# Fitting a minibinder to the GIY-YIG domain of excinuclease ABC subunit C

A valine on an exposed strand of this target offered a binder two kinds of grip: a backbone to pair with and a hydrophobic side chain to cover. The target was the GIY-YIG protein annotated as excinuclease ABC subunit C from Gemmata, possibly a single domain of it.

Target sequence: MPFWNAKGYRFDVGNLPAVGGVYGILNSARSVIYVGRTEDLSRRIGEHRNNRYHCMHRYDPVSIVFEVITTEKERIIRERTLIAEYGPPCNKTC

Starting minibinder, 83 residues: DSTVSEEIDFADFFANLSPENRRAVLAIERQSRRLADESGEDYSAMFSMYSADGGFYYLVEFEFRGTGADLRLRRSARVRRLQ

Co-folded model of the target and the binder:
């Protein structure tokens, strides 16, 4: 099951909530370029913005969609499912 | 159709969440209110919640209208079965 077609958050703005979840980074065409999981969306997205060597910066990161998931067990399973669903270029090692 | 969603009563949605999920929803409401107050115009925040154990996928929206002392919030939730 893909991300629910929800309104996104901007990648260049630090306004994500400090909650756990699974997230997708999208380009301007709304293609998913990276999927990740975290216990803190605000912290993790901030890390990605500041980490210039990450693959996602080569793929025009524009927006973020996420799902609130408060348990690590469910985040692991959901992240795996979404990586398989979208095949993001920056998750290719999986 | 397993992709059909329907609006549900927000109070019932919220009351049936785990304590952890309720805290997450409240944290997002607080952040969204702060952002709405800063925006100076109508603002909405939308996020989904996923529960494999519950068999549900929720879409939650907070709609802020007005500005300053007249800021108003409408809360809504939709559910989709994971099937």
């Amino acid at each position: 099951m893909p991300f629910w077609n929800a309104k996104g958050y901007r990648f260049d703005v630090g306004n994500l909530p400090a909650v756990g979840g699974v997230y997708g980074i999208l380009n301007s065409a709304r293609s998913v370029i990276y999927v990740g999981r975290t216990e803190d969306l605000s912290r993790r997205i901030g890390e990605h913005r500041n980490n210039r060597y990450h693959c996602m910066h080569r793929y025009d990161p524009v927006s973020i969609v996420f799902e609130v998931i408060t348990t690590e067990k469910e985040r692991i399973i959901r992240e795996r499912t979404l990586i398989a669903e979208y095949g993001p270029p920056c998750n290719k090692t999986c | 159709d397993s992709t059909v969603s329907e609006e549900i009563d927000f109070a019932d949605f919220f009351a049936n969440l785990s304590p952890e999920n309720r805290r997450a929803v409240l944290a997002i409401e607080r952040q969204s209110r702060r952002l709405a107050d800063e925006s100076g115009e109508d603002y909405s925040a939308m996020f989904s919640m996923y529960s494999a154990d519950g068999g549900f996928y929720y879409l939650v929206e907070f709609e802020f209208r007005g500005t300053g002392a007249d800021l108003r919030l409408r809360r809504s939730a939709r559910v989709r079965r994971l099937q």

The binder's first strand paired with that valine, target V68. Its second helix ran past target N15, P17, V19 and T70, while its other strands met target M1 and W4.

All structures and affinities here were predicted, with no binding experiment behind them. At each step, a script made mutations in the best design so far, called the baseline.

## The helix and sheet around the target's exposed strand

Step 1 introduced N21L, S44Q and R78D into the binder, and predicted affinity was lower. Leucine still touched target T70 but could not keep the asparagine's hydrogen bond. Binder Q44 preserved a hydrogen bond to target K7, and binder D78 stayed against target W4. The contact losses clustered along the helix, which suggested a poorer fit there.

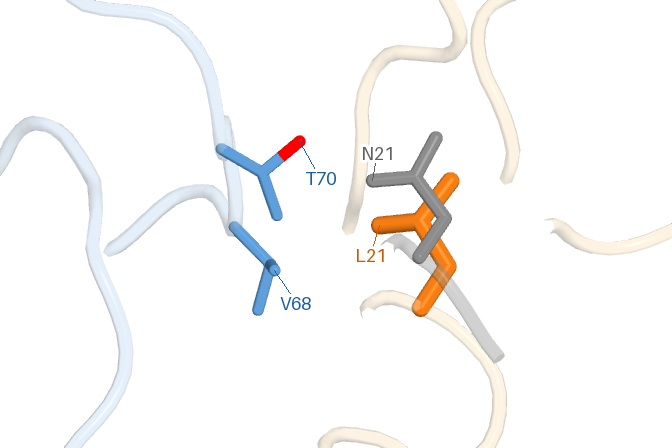
Binder N21L beside target V68 and T70, with the old side chain in gray, the new one in orange and target residues in blue. These views use one predicted model apiece and draw its polar contacts as dashes; the text goes by what most predictions agree on, which may be fewer bonds.

With A24G, F47Y and M49E, the step 2 variant was predicted to bind far more weakly. In the baseline, binder A24 rested on target V19, while binder F47 and M49 covered target V68. The variant could not be placed reliably. Adding a hydroxyl and a charge to a hydrophobic patch may have hurt, as may putting flexible glycine in a helix.

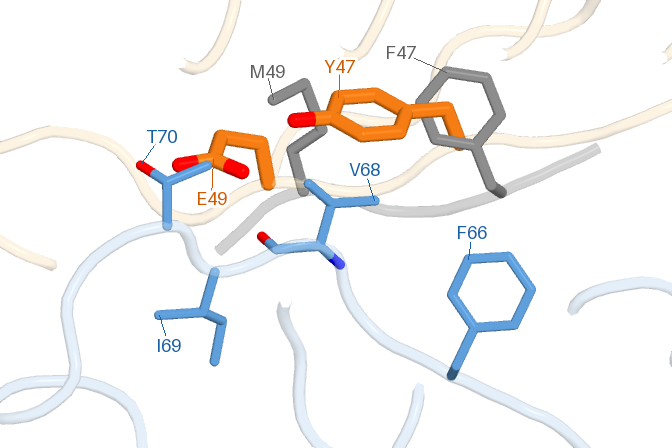
F47Y and M49E laid onto the earlier design's pose, near target F66, V68, I69 and T70.

Step 3 combined A24F, L59N and V79T, and predicted affinity fell sharply. Again, no dependable binding arrangement emerged. Phenylalanine may have crowded the space by target V19, while asparagine removed the hydrophobic leucine that had met target W4. Binder V79, on the third strand, had only grazed that tryptophan.

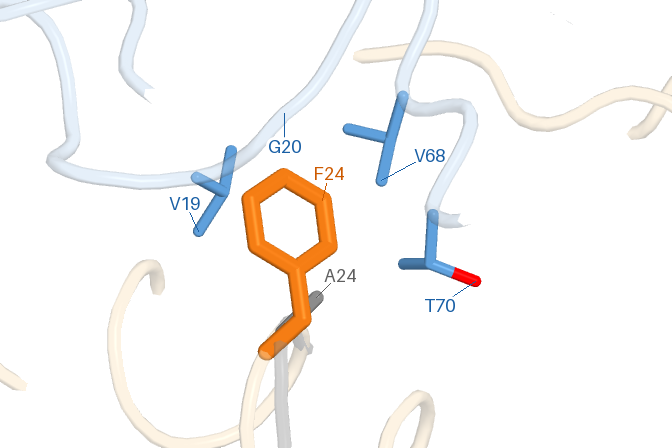
A24F laid onto the earlier design's pose, near target V19, G20, V68 and T70.

S48Y and Y57F followed in step 4, giving weaker predicted binding. On the first strand, the new tyrosine hydrogen-bonded to target N5, but serine's bond to the target F66 backbone disappeared. On the second, losing the tyrosine hydroxyl went with losing hydrogen bonds to target E67 and the W4 backbone. The new contacts apparently did not repay those losses.

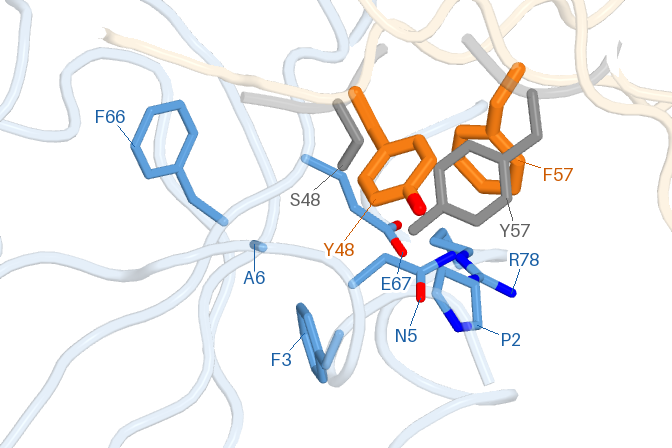
S48Y and Y57F with target P2, N5, F66 and E67.

Step 5 made A24M and I28V in the helix, and predicted affinity was much lower. Methionine reached beyond target V19 to V68, while the shorter valine kept target P17 but lost V19. Hydrogen bonds to target T70 and L16 also vanished, perhaps because the redistributed bulk unsettled the helix.

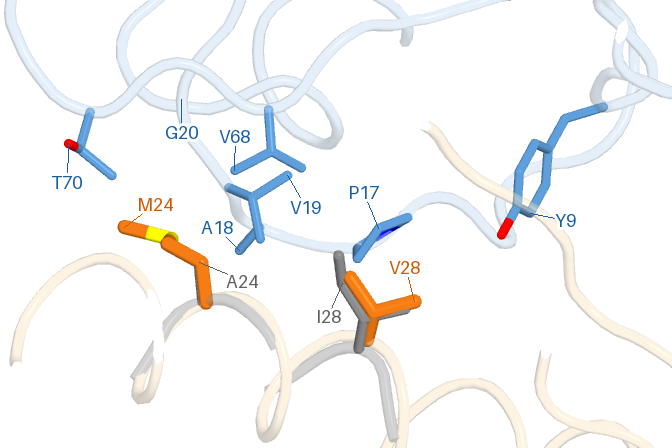
A24M and I28V with target P17, V19, V68 and T70.

## The target's N-terminal loop

In step 6, L35K and M46W left predicted affinity about the same. Lysine barely reached target N15, where leucine had packed. On the first strand, tryptophan traded methionine's contact with target A6 for Y9, adding a backbone hydrogen bond there. Gain and loss may have cancelled, and the starting design remained the baseline.

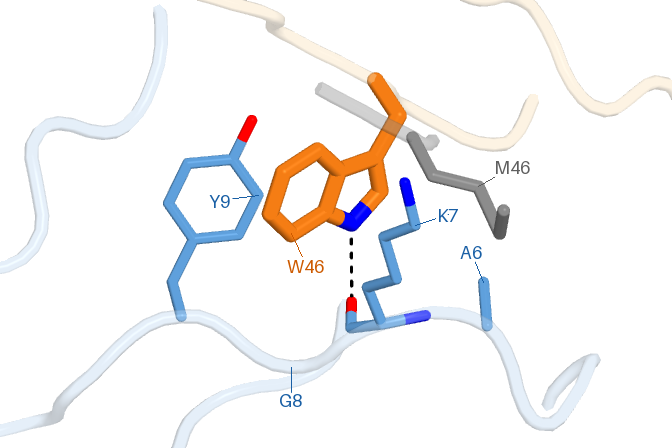
M46W with target A6, K7, G8 and Y9.

Step 7 brought A45P and L59Y, and the variant was predicted to bind more tightly. In the loop before the first strand, proline packed against target Y9, which alanine had only brushed. Its rigid ring plausibly suited the aromatic surface and steadied the loop. Binder position 59 switched from target W4 to P2, and the whole binder shifted: its I28 gained target F66, and its E20 replaced N21 as the hydrogen-bond partner of target T70. Both mutations entered the baseline, their separate contributions unknown.

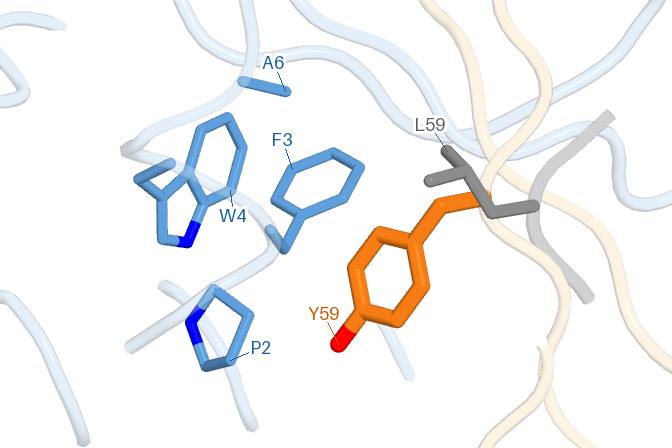
L59Y with target P2, F3, W4 and A6.

I28F and S44Y, in step 8, gave far lower predicted affinity than this new baseline. Binder I28 had nestled among target P17, V19 and F66, whereas the loop residue S44 hardly touched target K7. The variant had no reliable placement, so crowding by the phenylalanine ring was only a plausible explanation.

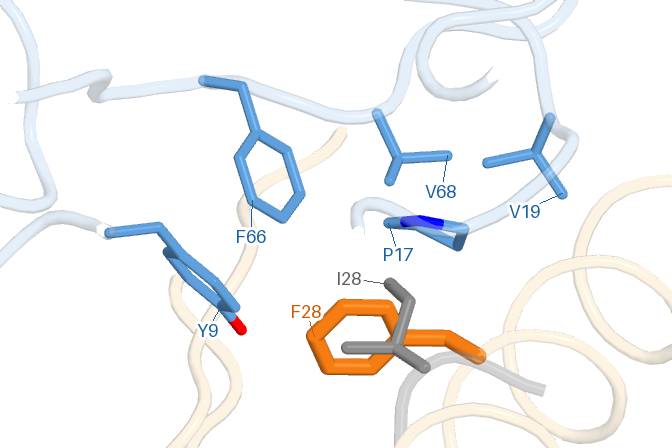
I28F with target Y9, P17, V19, F66 and V68.

Step 9 tried L35F and S48F, and predicted binding was much weaker. Binder position 35 lost its packing against target Y9 and G14. Binder F48 met target W4, N5 and A6, but of serine's backbone pairing with target F66 and V68, only the V68 link survived. The binder shifted, possibly to accommodate the larger rings.

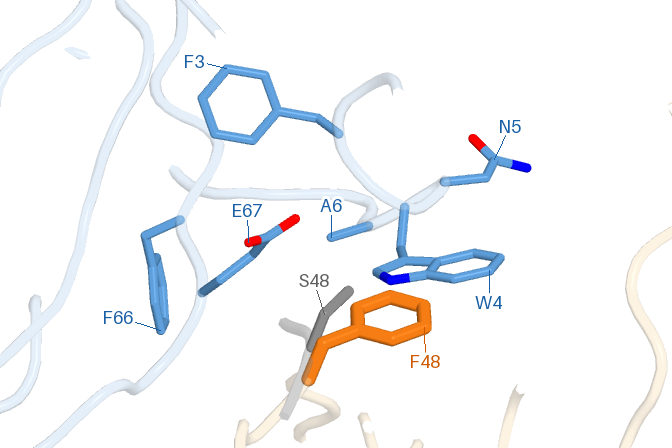
S48F with target W4, N5, A6, F66 and E67.

The step 10 variant carried D42R, Y43Q and F47L and was predicted to bind far more weakly. The binder loop lost its tyrosine's contact with target R10, and the new arginine, possibly repelled by that same residue, found no steady partner. Binder L47 retained target V68 but no longer spanned to F66 as phenylalanine had, and the binder moved.

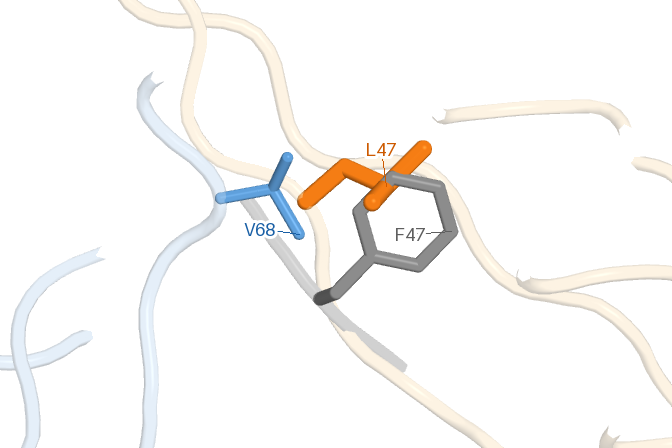
F47L beside target V68, with the old binder laid onto the new pose.

Step 11 paired L35V with S48L, lowering predicted affinity greatly. Valine made no lasting contact where leucine had reached target Y9 and G14. Binder L48 still touched target E67, but backbone pairing with target F66 was lost as the pose changed. Extra hydrophobic surface seemed a poor substitute for the original fit.

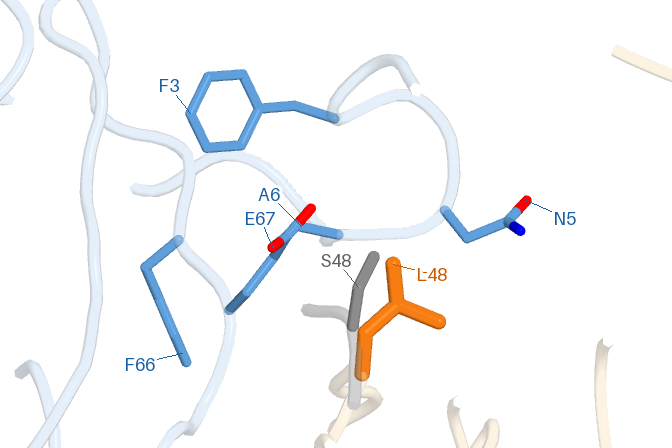
S48L with target F3, N5, A6, F66 and E67.

## The helix face and the neighboring strands

Q31R, D42Y and M46V made up step 12, and predicted affinity was far lower. Arginine made richer contacts with target N15 and L16 than glutamine had. However, binder Y42 found no stable partner, and binder V46 lost both packing on target A6 and backbone pairing with K7. The shifted helix also let go of target F66 and its hydrogen bond to Y9, so the local gain was apparently outweighed.

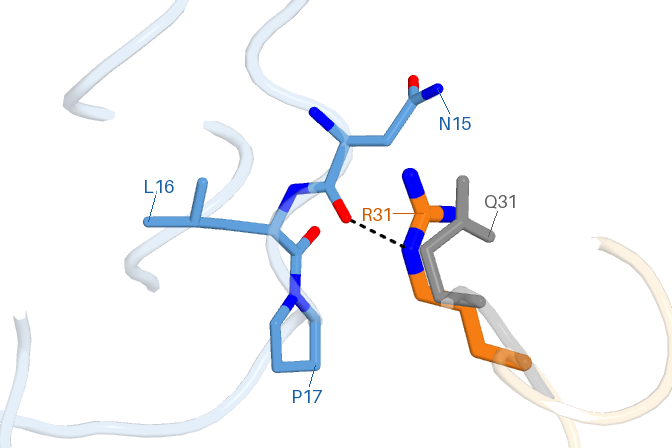
Q31R with target N15, L16 and P17.

Step 13 used I28V, Q31V and Y59F, and the design was predicted to bind much more weakly. Binder V28 kept target P17 and F66 but lost V19. Valine at position 31 had no side-chain amide to bond with the target N15 backbone, and binder F59 no longer held target P2. Any of these losses could have contributed.

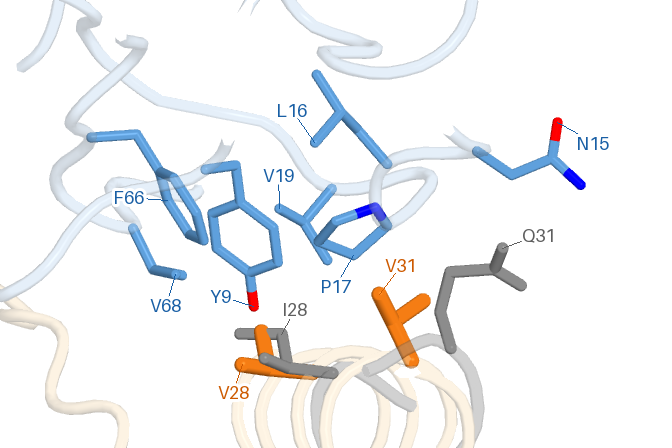
I28V and Q31V with target N15, L16, P17, V19 and F66.

In step 14, Y43E, S48A and Y59L produced a large drop in predicted affinity. Despite its complementary charge, glutamate did not take over tyrosine's contact with target R10. Binder A48 lost backbone pairing with target F66, and the restored L59 returned to target W4. The binder shifted, regaining several contacts of the starting design.

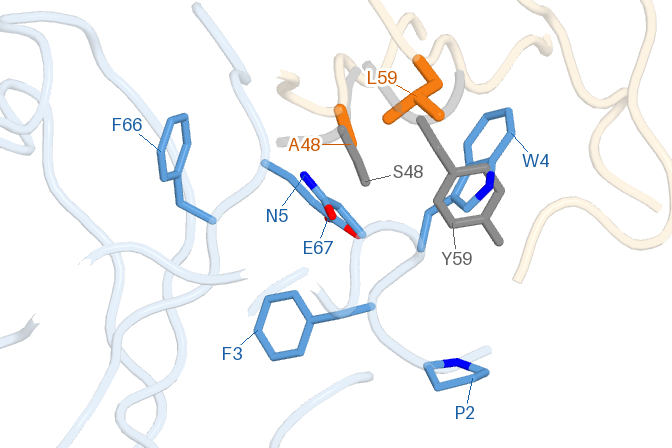
S48A and Y59L with target P2, W4, F66 and E67.

Step 15 tested Q31H and M46S, and predicted binding was weaker. Histidine hydrogen-bonded to the backbone of target L16 instead of N15. Serine only skimmed the loop where methionine had packed against target A6 and K7, and backbone pairing with K7 disappeared. A longer side chain may have helped hold that end of the strand in place.

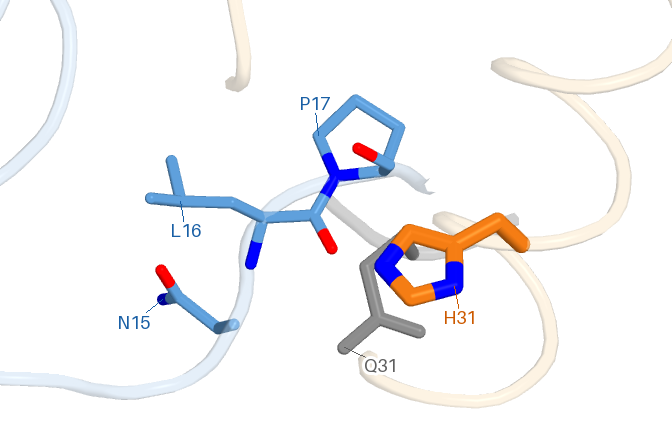
Q31H with target N15, L16 and P17.

L35M and Y59M came in step 16, with lower predicted affinity. Binder position 35 moved from target Y9 and G14 to N15, and position 59 from target P2 to W4 and A6. Both flexible methionines found partners, but in a shifted arrangement that separated binder I28 from target F66, probably a costly exchange.

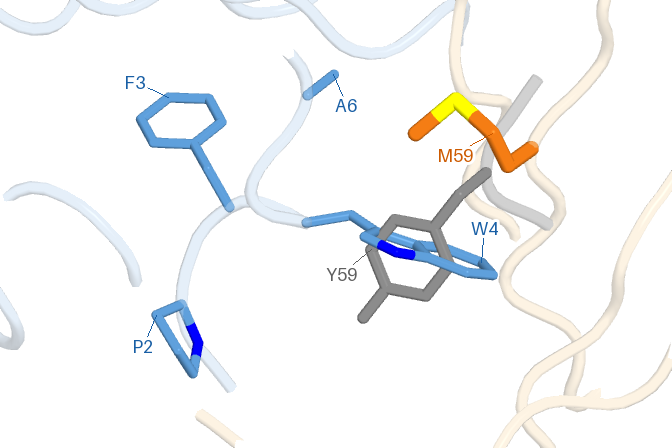
Y59M with target P2, F3, W4 and A6.

## Polar and hydrophobic sides of the target strand

Step 17 combined Y50L, Y57R and E61M, and the variant was predicted to bind far more weakly. Binder Y50 had hydrogen-bonded to target E67 and R78 and packed on I69; leucine did none of this. Binder R57 formed a salt bridge with target E67 but also approached the positive target R78. On the second strand, methionine erased binder E61's salt bridge to target K7.

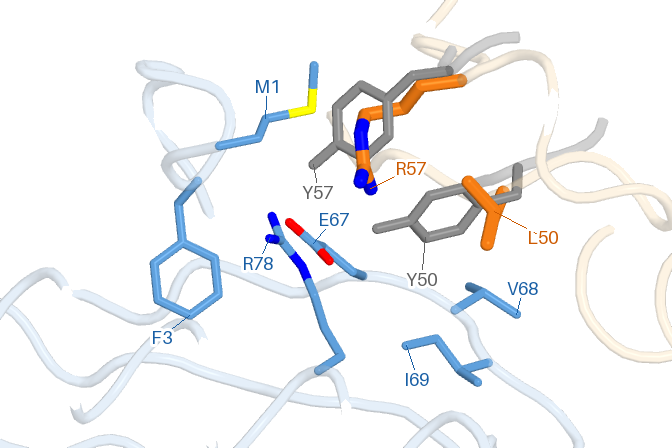
Y57R and Y50L with target M1, E67, V68, I69 and R78.

With S48N and Y50F in step 18, predicted affinity was lower. Asparagine preserved backbone pairing with target F66 and V68. Phenylalanine lay against target M1 and R78 in a shifted pose, without tyrosine's hydrogen bonds. The missing hydroxyl was a reasonable suspect, although it was not tested alone.

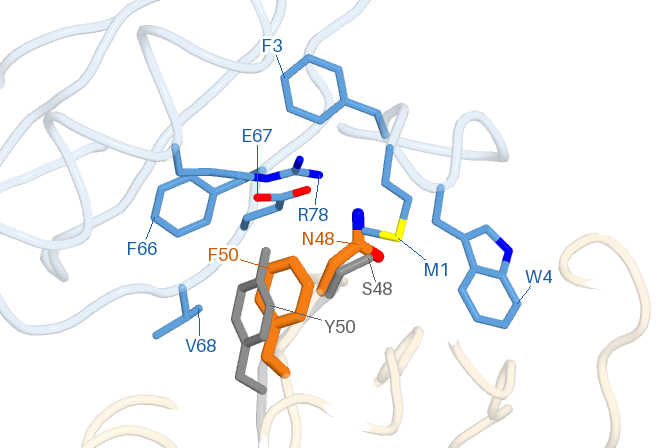
S48N and Y50F with target M1, F66, E67, V68 and R78.

Step 19 placed E20D, I28V and S32T in the helix, and the design was predicted to bind more tightly. Aspartate touched target T70 without glutamate's hydrogen bond, and valine this time retained target P17, V19 and F66. Threonine kept serine's hydrogen bond to target Y9 and added packing, plausibly through its extra methyl group.

Elsewhere, binder Y50 exchanged its hydrogen bonds to target E67 and R78 for backbone pairing with V68 and packing on R78. Binder S51 gained a hydrogen bond to target E74, while binder Y59 left target P2. All three mutations were kept, and none could be credited individually.

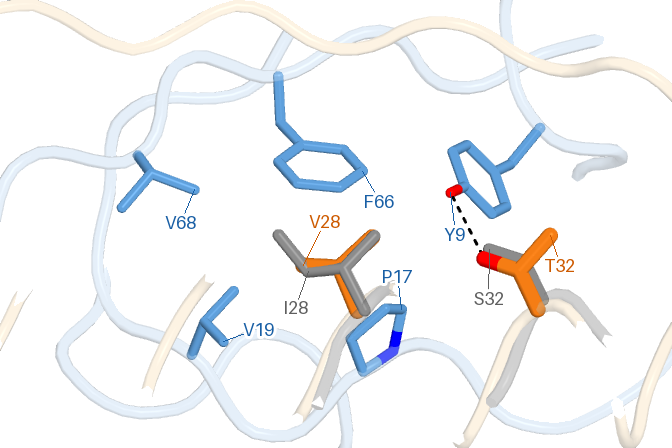
I28V and S32T with target Y9, P17, V19, F66 and V68.

## The whole interface

The best design came from step 19 and carried E20D, I28V, S32T, A45P and L59Y. It was predicted to bind far more tightly than the starting design, with a confidently modelled interface.

Final sequence: DSTVSEEIDFADFFANLSPDNRRAVLAVERQTRRLADESGEDYSPMFSMYSADGGFYYYVEFEFRGTGADLRLRRSARVRRLQ

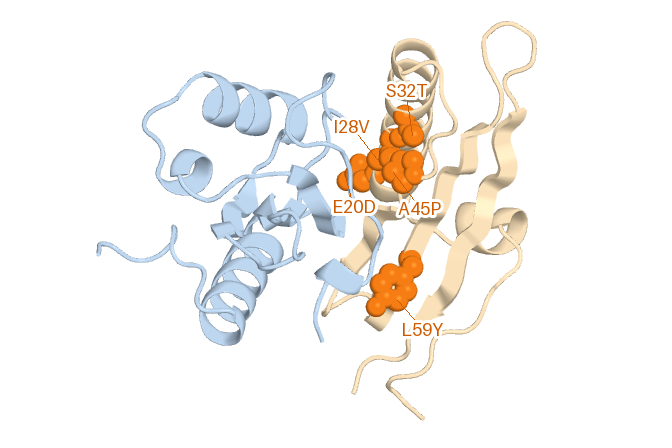
The final complex, with the target in pale blue, the binder in pale orange and side chains that differ from the start as orange spheres.

The predictions favored a binder strand paired with the backbone of target K7, F66 and V68. Along it, they favored a substantial side chain at 46, phenylalanine at 47 and methionine at 49 for hydrophobic cover, and small, polar serine at 48. Binder tyrosines 50 and 57 suited the surface around target E67, while binder residues 51 to 53 hydrogen-bonded to target E74.

On the helix, the preferred pattern was a branched aliphatic residue at 28 reaching target P17, V19 and F66 together, with glutamine at 31 bonding to the target N15 backbone. Valine at 28 depended on context, since it also appeared in variants with much lower predicted affinity. Both improvements added packing on target Y9, which ended up surrounded by binder T32, L35 and P45, close to a salt bridge between binder E41 and target R10.

Because mutations always came in groups, the cautions remained inferences. The predictions disfavored bulky rings at binder positions 24, 28 and 48, added polarity over target V68, and replacing the tyrosines at 43, 50, 57 or 59. They generally favored keeping the strand paired and the helix seated over gaining a local contact that displaced either.